A binder for this site has a mixed chemical problem to solve: the surface interleaves greasy side chains with charged and polar ones, and covering the first kind risks stripping water from the second. The target is a RelE/ParE family toxin from a type II toxin-antitoxin system of Pasteurellaceae.

Target sequence: MWKITFYETLSGHCPIAHFIDGLSPKLHAKALHDISLLQDFGNQLGMPYSRAMGNGLFELRISQSNNAVRIFYFFMRDEQIILTNGFIKKTEKTPTTELKKALVYKQDYEQRLNNELQRI

The binder is a 63-residue minibinder with two helices joined by a loop.

Starting sequence: MFSFTEFWQEFLAALRALRRALSSSRRYSSYESYGRISLEAYYPLYRAVKARYRRRRRRRRRR

Backbone model:
């Protein structure tokens, strides 16, 4: 079974948790549901529920009524999924600022793991 | 310290227990229904598990 990890900065801040807690109740519930769906299906989850963004980054597509939420994630070894950040979709295009944040978080997570592996 | 990943594991365990109670039903036919609980249950369950998790962390601090 896939393991969900919520990315945390070195200071312990969790951007994705903060984002989720700010959602309205119905949208919050849909996000929880769709994250659990991602955990159940993992890399088998495809369009329209998940979209590849390039650079190993994926976008979980969460829709409820007229509201849309997007959550970025990536895969790690040993069937792990790391969620980084999310945004409320207000336009057809993914905001470049949120995409850049996700890539920075992914690089930070991978760099910290790589540093640990280089220790014996 | 509060860990959202750790809290999520407790929430997920509660959700899976509820799904297991419901999964013997013949209601499943698609992604939207597979292993699914009513969306109306997700937010109350999340809040209940989070409150319990926070109470346990407060009790540990008192000791």
């Amino acid at each position: 079974m896939w393991k969900i990890t919520f990315y945390e900065t070195l200071s312990g801040h969790c951007p994705i948790a903060h984002f989720i807690d700010g959602l309205s109740p119905k949208l919050h519930a849909k996000a929880l549901h769709d994250i659990s769906l991602l955990q159940d299906f993992g890399n088998q989850l495809g369009m329209p529920y998940s979209r590849a963004m390039g650079n190993g980054l994926f976008e979980l597509r969460i829709s409820q009524s007229n509201n849309a939420v997007r959550i970025f994630y990536f895969f790690m070894r040993d069937e792990q999924i790391i969620l980084t950040n999310g945004f409320i979709k207000k336009t057809e295009k993914t905001p470049t600022t949120e995409l850049k944040k996700a890539l920075v978080y992914k690089q930070d997570y991978e760099q910290r793991l790589n540093n640990e592996l280089q220790r014996i | 310290m509060f860990s959202f990943t750790e809290f999520w594991q407790e929430f997920l365990a509660a959700l899976r227990a509820l799904r297991r109670a419901l999964s013997s039903s013949r209601r499943y036919s698609s992604y939207e229904s597979y292993g699914r609980i009513s969306l109306e249950a997700y937010y109350p369950l999340y809040r209940a598990v989070k409150a319990r998790y926070r109470r346990r962390r407060r009790r540990r601090r008192r000791r």

All the structures and outcomes here are computed predictions, and none has been tested experimentally. Each mutant is built from, and compared with, the best design so far.

If W8F were the only change to the starting binder, would predicted binding stay the same?

Result: No, it would increase. In the binder's first helix, phenylalanine lies against target I4, F6, L32 and I35, just as tryptophan does. The smaller ring may let the helix settle differently, since binder F4, F7 and L12 gain contacts, although T5 and L39 lose some. W8F is kept.

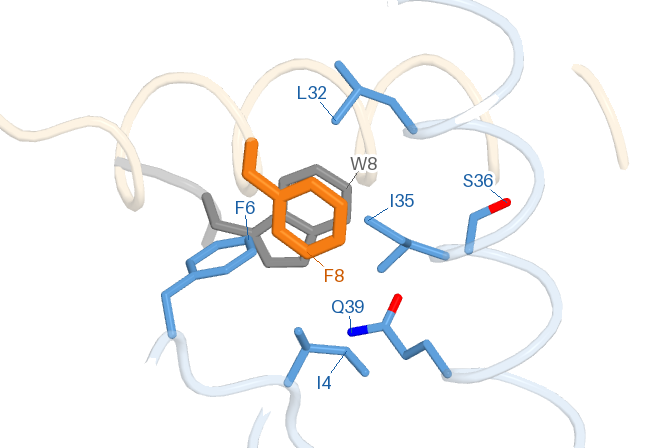
W8F beside target I4, F6, L32 and I35, with the old side chain gray, the new one orange and target residues blue. The close-ups each come from a single predicted structure, whose polar contacts are dashed; the text follows the consensus of the predictions, so the two can differ.

What verdict would you give F8Y with L15F?

Result: Unfavorable; predicted binding falls sharply. Binder F8 sits in that nonpolar patch and L15 meets target H33, but the mutant cannot be placed reliably. Burying a hydroxyl could be costly, as could extra bulk at position 15.

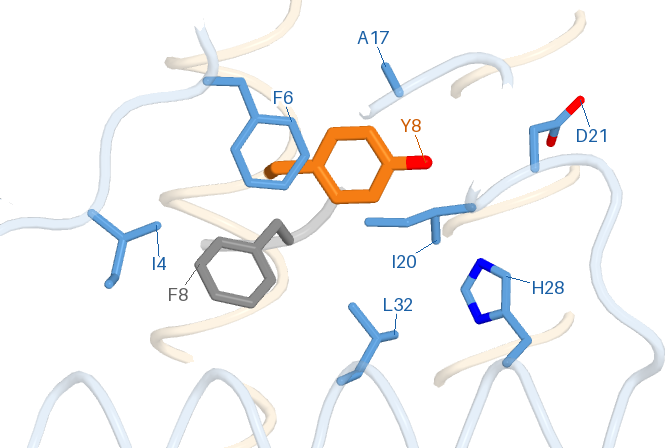
F8Y with target I4, F6 and L32.

Is Y31P, in the binder's loop, harmful or helpful to the complex?

Result: Helpful, by prediction. Proline keeps tyrosine's contacts with target F41, L45 and Y49 and adds L37. Its compact, nonpolar ring plausibly suits this greasy surface. Y31P carries forward.

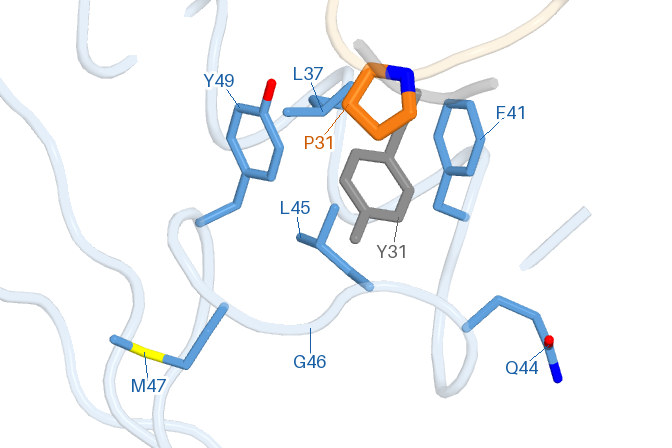
Y31P among target L37, F41, L45 and Y49.

Suppose S30T and Y42K were introduced together. What would happen to binding?

Result: It is predicted to weaken greatly. Binder S30 only grazes target F41, whereas Y42, in the second helix, rests on target A29, L32 and H33. No dependable bound arrangement emerges, and the lost ring is the likelier culprit.

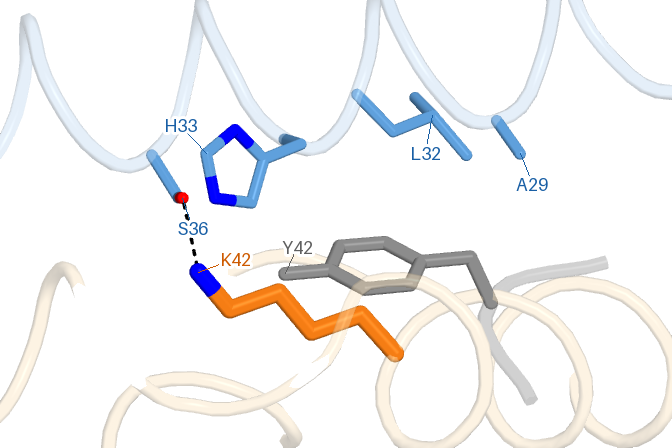
Y42K near target A29, L32 and H33.

With L12Y and Y46R as the only differences, would predicted binding hold steady?

Result: No, it would decrease. Binder Y12 gains a hydrogen bond to target D40 but loses leucine's contact with I4. Binder R46 still meets target H28, but lacks tyrosine's hydrogen bond to D21 and its packing against L32. The losses may outweigh the gain.

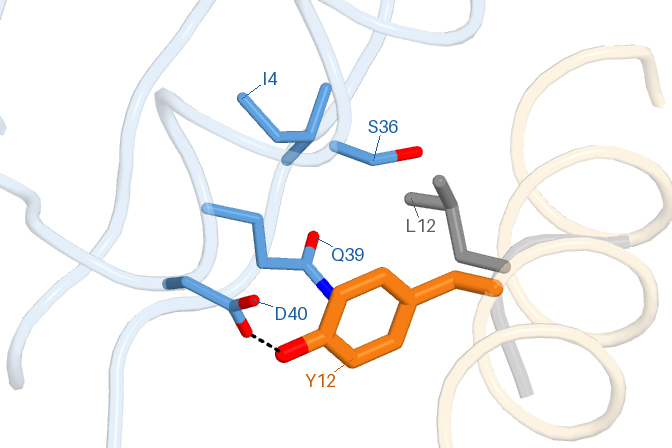
L12Y with target I4, S36, Q39 and D40.

How would you judge L15R, Y34L and L39V together?

Result: Unfavorable; modelled binding drops steeply, with no trustworthy fit. Binder Y34 covers target L37 and F41 and hydrogen-bonds to D40 and the S36 backbone, bonds a leucine side chain cannot make. Still, the new charge near target S36 or the shorter side chain by K30 and H33 could also be responsible.

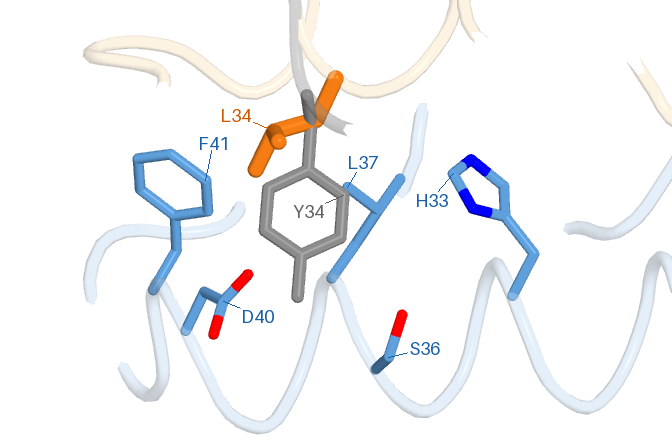
Y34L beside target S36, L37, D40 and F41.

Does L15M alone help or harm the complex?

Result: It is predicted to harm it badly. Both side chains only brush target S36, and a contact with target I35 passes from binder F8 to L12. These small shifts do not explain so large a loss.

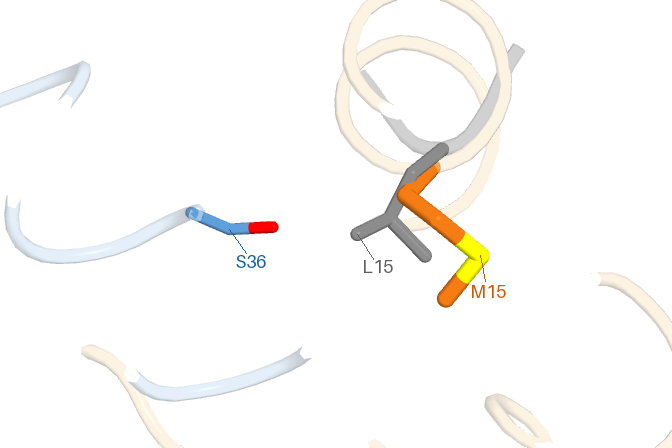
L15M next to target S36.

Suppose the binder took on L12R, E32D and R57V. How would binding respond?

Result: It is expected to improve. Binder R12 gives up target I4 but hydrogen-bonds to Q39 and forms a salt bridge with D40. Binder D32 preserves a hydrogen bond to target Y49, and position 57 makes no lasting contact either way. Arginine's match to this polar patch is a plausible cause, though not isolated. All three are kept.

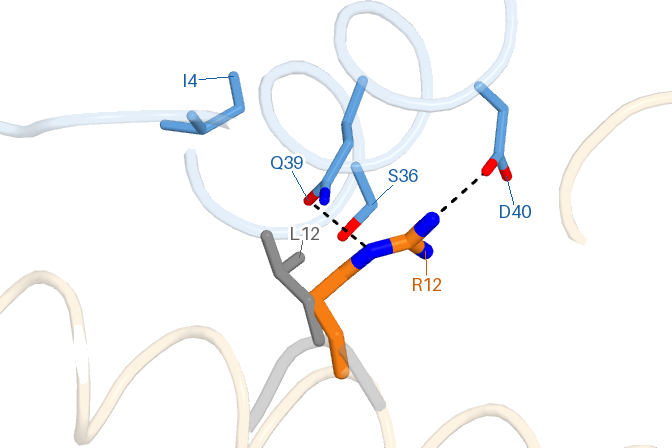
L12R with target S36, Q39 and D40.

If Y42K were the sole difference, would predicted binding be unchanged?

Result: No, it would decrease drastically. With tyrosine gone from target A29, L32 and H33, the binder finds no convincing placement, so this mutation is damaging by itself. A flexible, charged chain is probably a poor substitute for a broad ring here.

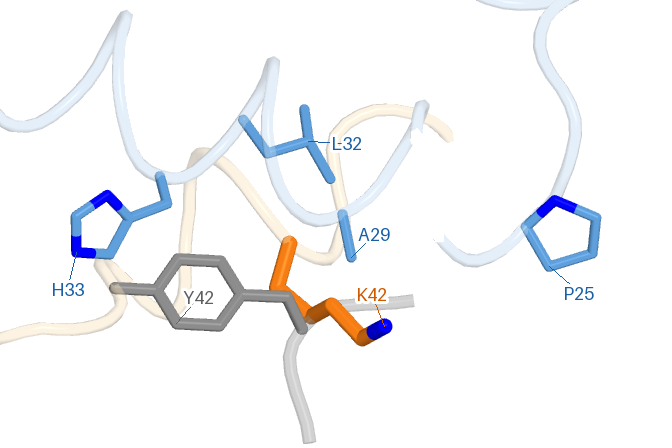
Y42K overlaid on the earlier design's pose, by target A29, L32 and H33.

What is your verdict on F4R?

Result: Neutral; predicted binding is about flat. Arginine keeps phenylalanine's contact with target A17 and loses F6, while binder F7 and F8 pick up target L32. The changes may cancel, and the mutation is not adopted.

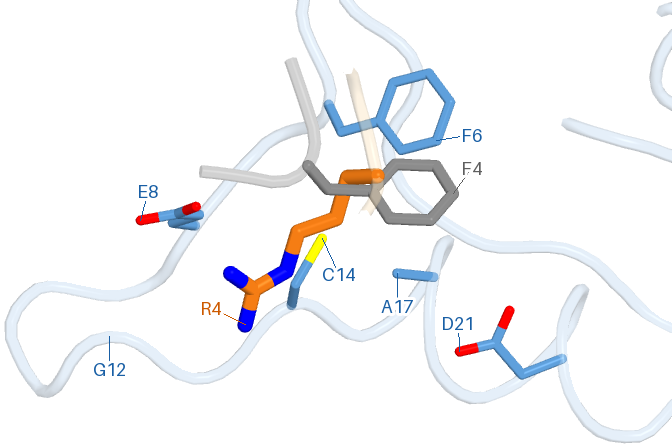
F4R near target F6, A17 and D21.

Are T5A and S30T, taken together, harmful or helpful?

Result: Helpful, in the model. Binder A5 packs against target F6, replacing threonine's hydrogen bond to that residue's backbone, and position 30 still only skims target F41. Binder F4 gains target I20 and D21, though binder Y34 loses hydrogen bonds. Alanine's preference for helices may contribute, but the credit cannot be divided. Both carry forward.

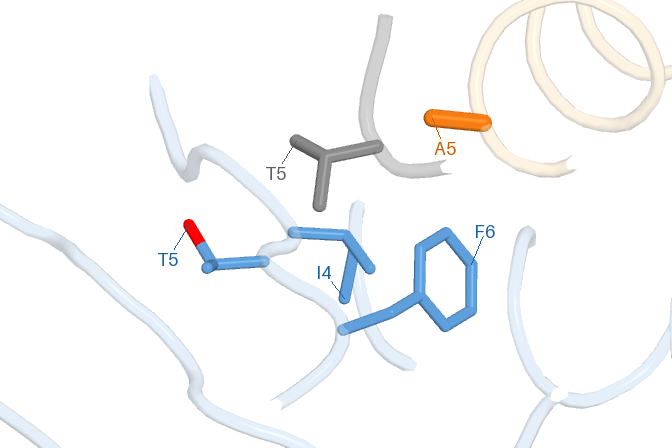
Binder T5A beside target I4, T5 and F6.

What would happen to binding if F7V were introduced?

Result: It is predicted to weaken severely. Binder F7 reaches target H28 and L32, whereas valine holds no stable contact. It is probably too short, and its branched shape is less comfortable in a helix.

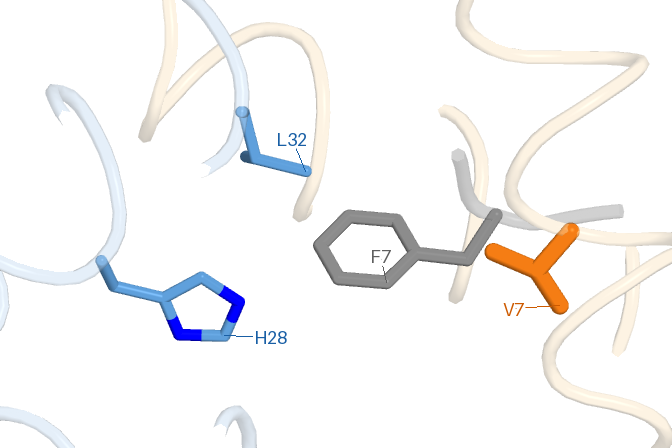
F7V with target H28 and L32.

Would F11D alone leave predicted binding where it is?

Result: No, it would fall a long way. Binder F11 leans on target L32 and H33, and the mutant has no credible docked structure. Aspartate likely removes that packing while putting a charge against a leucine.

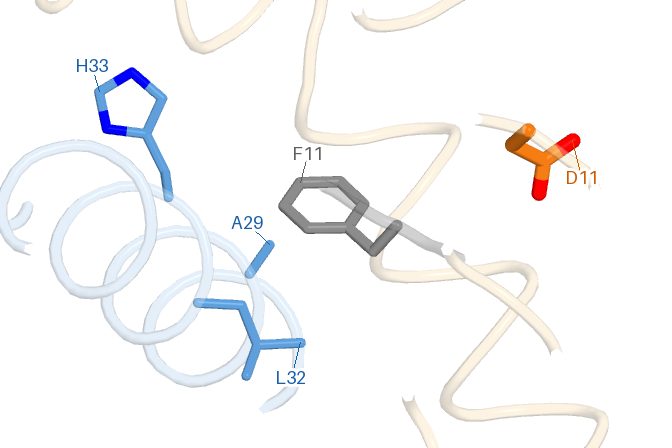
F11D overlaid on the earlier design's pose, by target A29, L32 and H33.

How would you rate L39G for binding the target?

Result: Neutral; computed binding hardly moves. Binder L39 now touches target K26 and Q64, and glycine loses both, suggesting that these contacts contribute little. The best design so far keeps leucine.

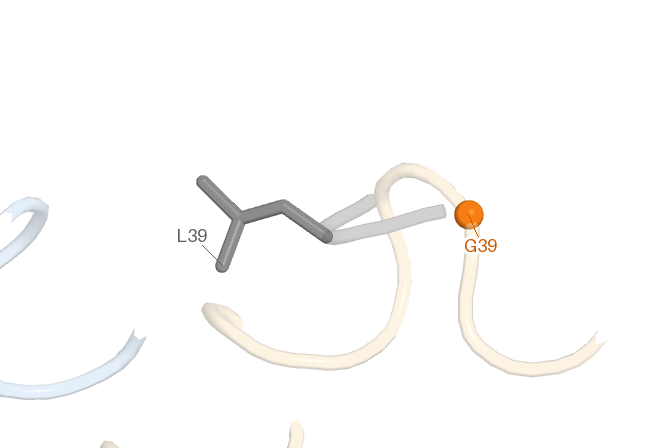
L39G, with the old binder overlaid on the new pose.

Is the pairing of F4E and P31L harmful or helpful?

Result: Helpful; predicted binding rises. Binder E4 retains contact with target F6, A17 and I20 and adds a hydrogen bond to H28, despite lying near the like-charged D21. Binder L31 lets go of target F41, L45 and Y49, but binder Y34 now covers that patch and binder R36 reaches target H33. The new bond, the rearranged loop or both may be responsible. Both mutations stay.

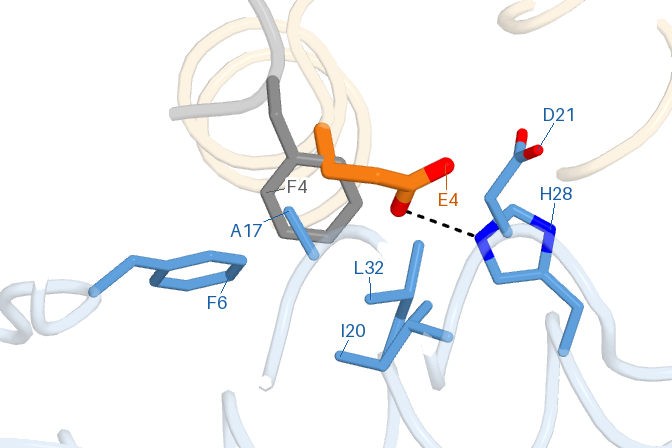
F4E among target F6, A17, I20, D21 and H28.

Suppose Y42K were introduced into this updated binder. What would binding do?

Result: It is predicted to weaken dramatically. Tyrosine here lies against target A29, K30 and H33, and lysine again leaves no reliable complex. The need for the ring seems to survive the changes elsewhere.

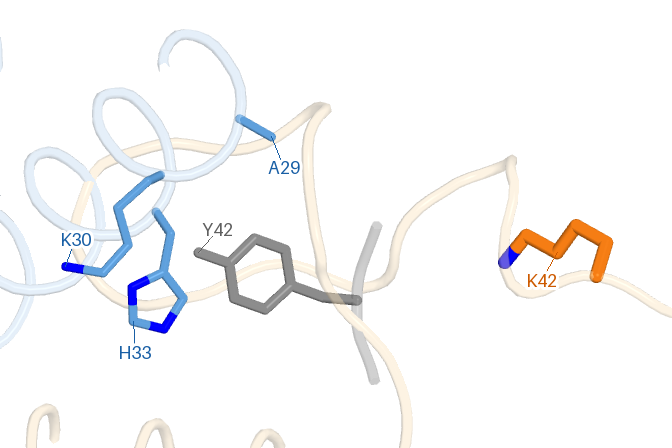
Y42K overlaid on the earlier design's pose, by target A29, K30 and H33.

If L39E and R56L were the only differences, would predicted binding remain the same?

Result: No, it would decrease greatly. Binder E39 loses target Q64 and only grazes K26, while position 56 has no persistent contact before or after. The binder shifts, and its loop residues Y34 and R36 lose packing. Since glycine is tolerated at 39, losing leucine alone is an unlikely explanation.

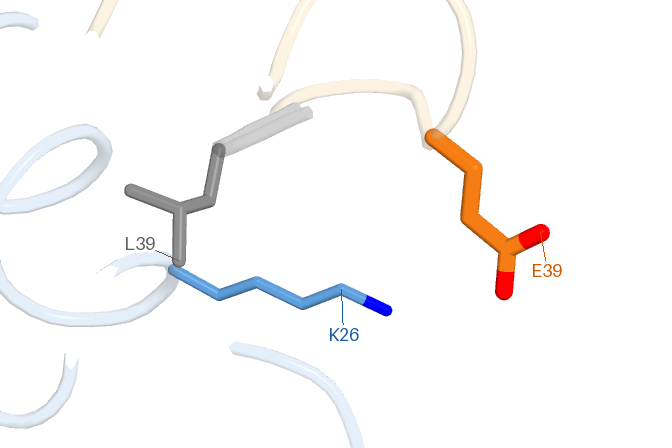
L39E near target K26, with the old binder overlaid on the new pose.

What verdict does I37S deserve?

Result: Unfavorable; predicted binding goes down. Binder I37 lightly touches target H33, and serine does not hold that contact. Binder Y34 also loses target L45, and binder R36 loses target H33 and Y49, so isoleucine may help by bracing the loop.

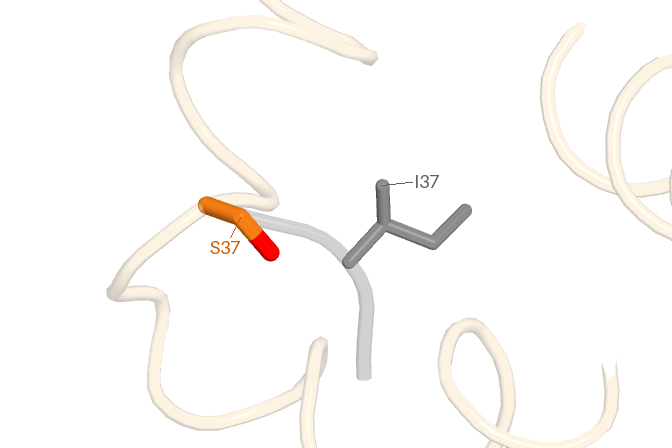
I37S, with the old binder overlaid on the new pose.

The overall best design is the one made by adding F4E and P31L, and it is predicted to bind far better than the start. Relative to that start, it carries F4E, T5A, W8F, L12R, S30T, Y31L, E32D and R57V.

Final sequence: MFSEAEFFQEFRAALRALRRALSSSRRYSTLDSYGRISLEAYYPLYRAVKARYRRRVRRRRRR

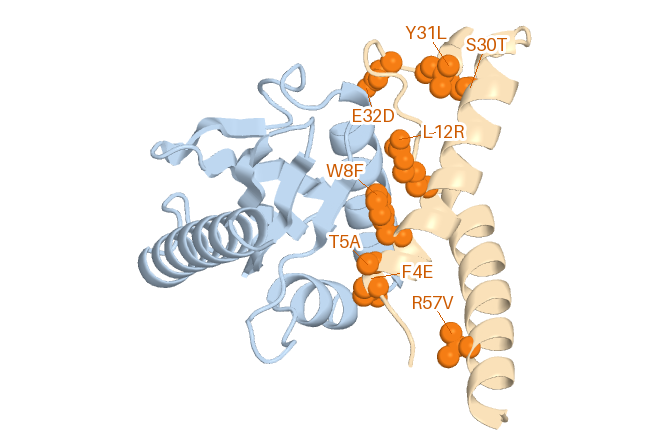
The whole final complex, with the target pale blue, the binder pale orange and side chains that differ from the start as orange spheres.

For this target, the predictions favor an aromatic core with polar partners around it. Phenylalanines at binder positions 7, 8 and 11 gather around target L32, with phenylalanine preferred to tryptophan at 8. Binder Y42 covers target A29 and H33, binder Y46 meets target H28, and binder Y34 spans target L37, F41, L45 and Y49, apparently supported by the binder's I37. At the edges, the favored combinations put arginine at binder position 12 beside target Q39 and D40, glutamate at 4 beside target H28, and alanine at 5 against target F6.

The predictions argue against lysine at binder position 42, aspartate at 11, and smaller side chains at 7 or 37. They also favor leaving leucine at 15, since every mutant that replaces it fares far worse, even though its direct contact with the target is modest.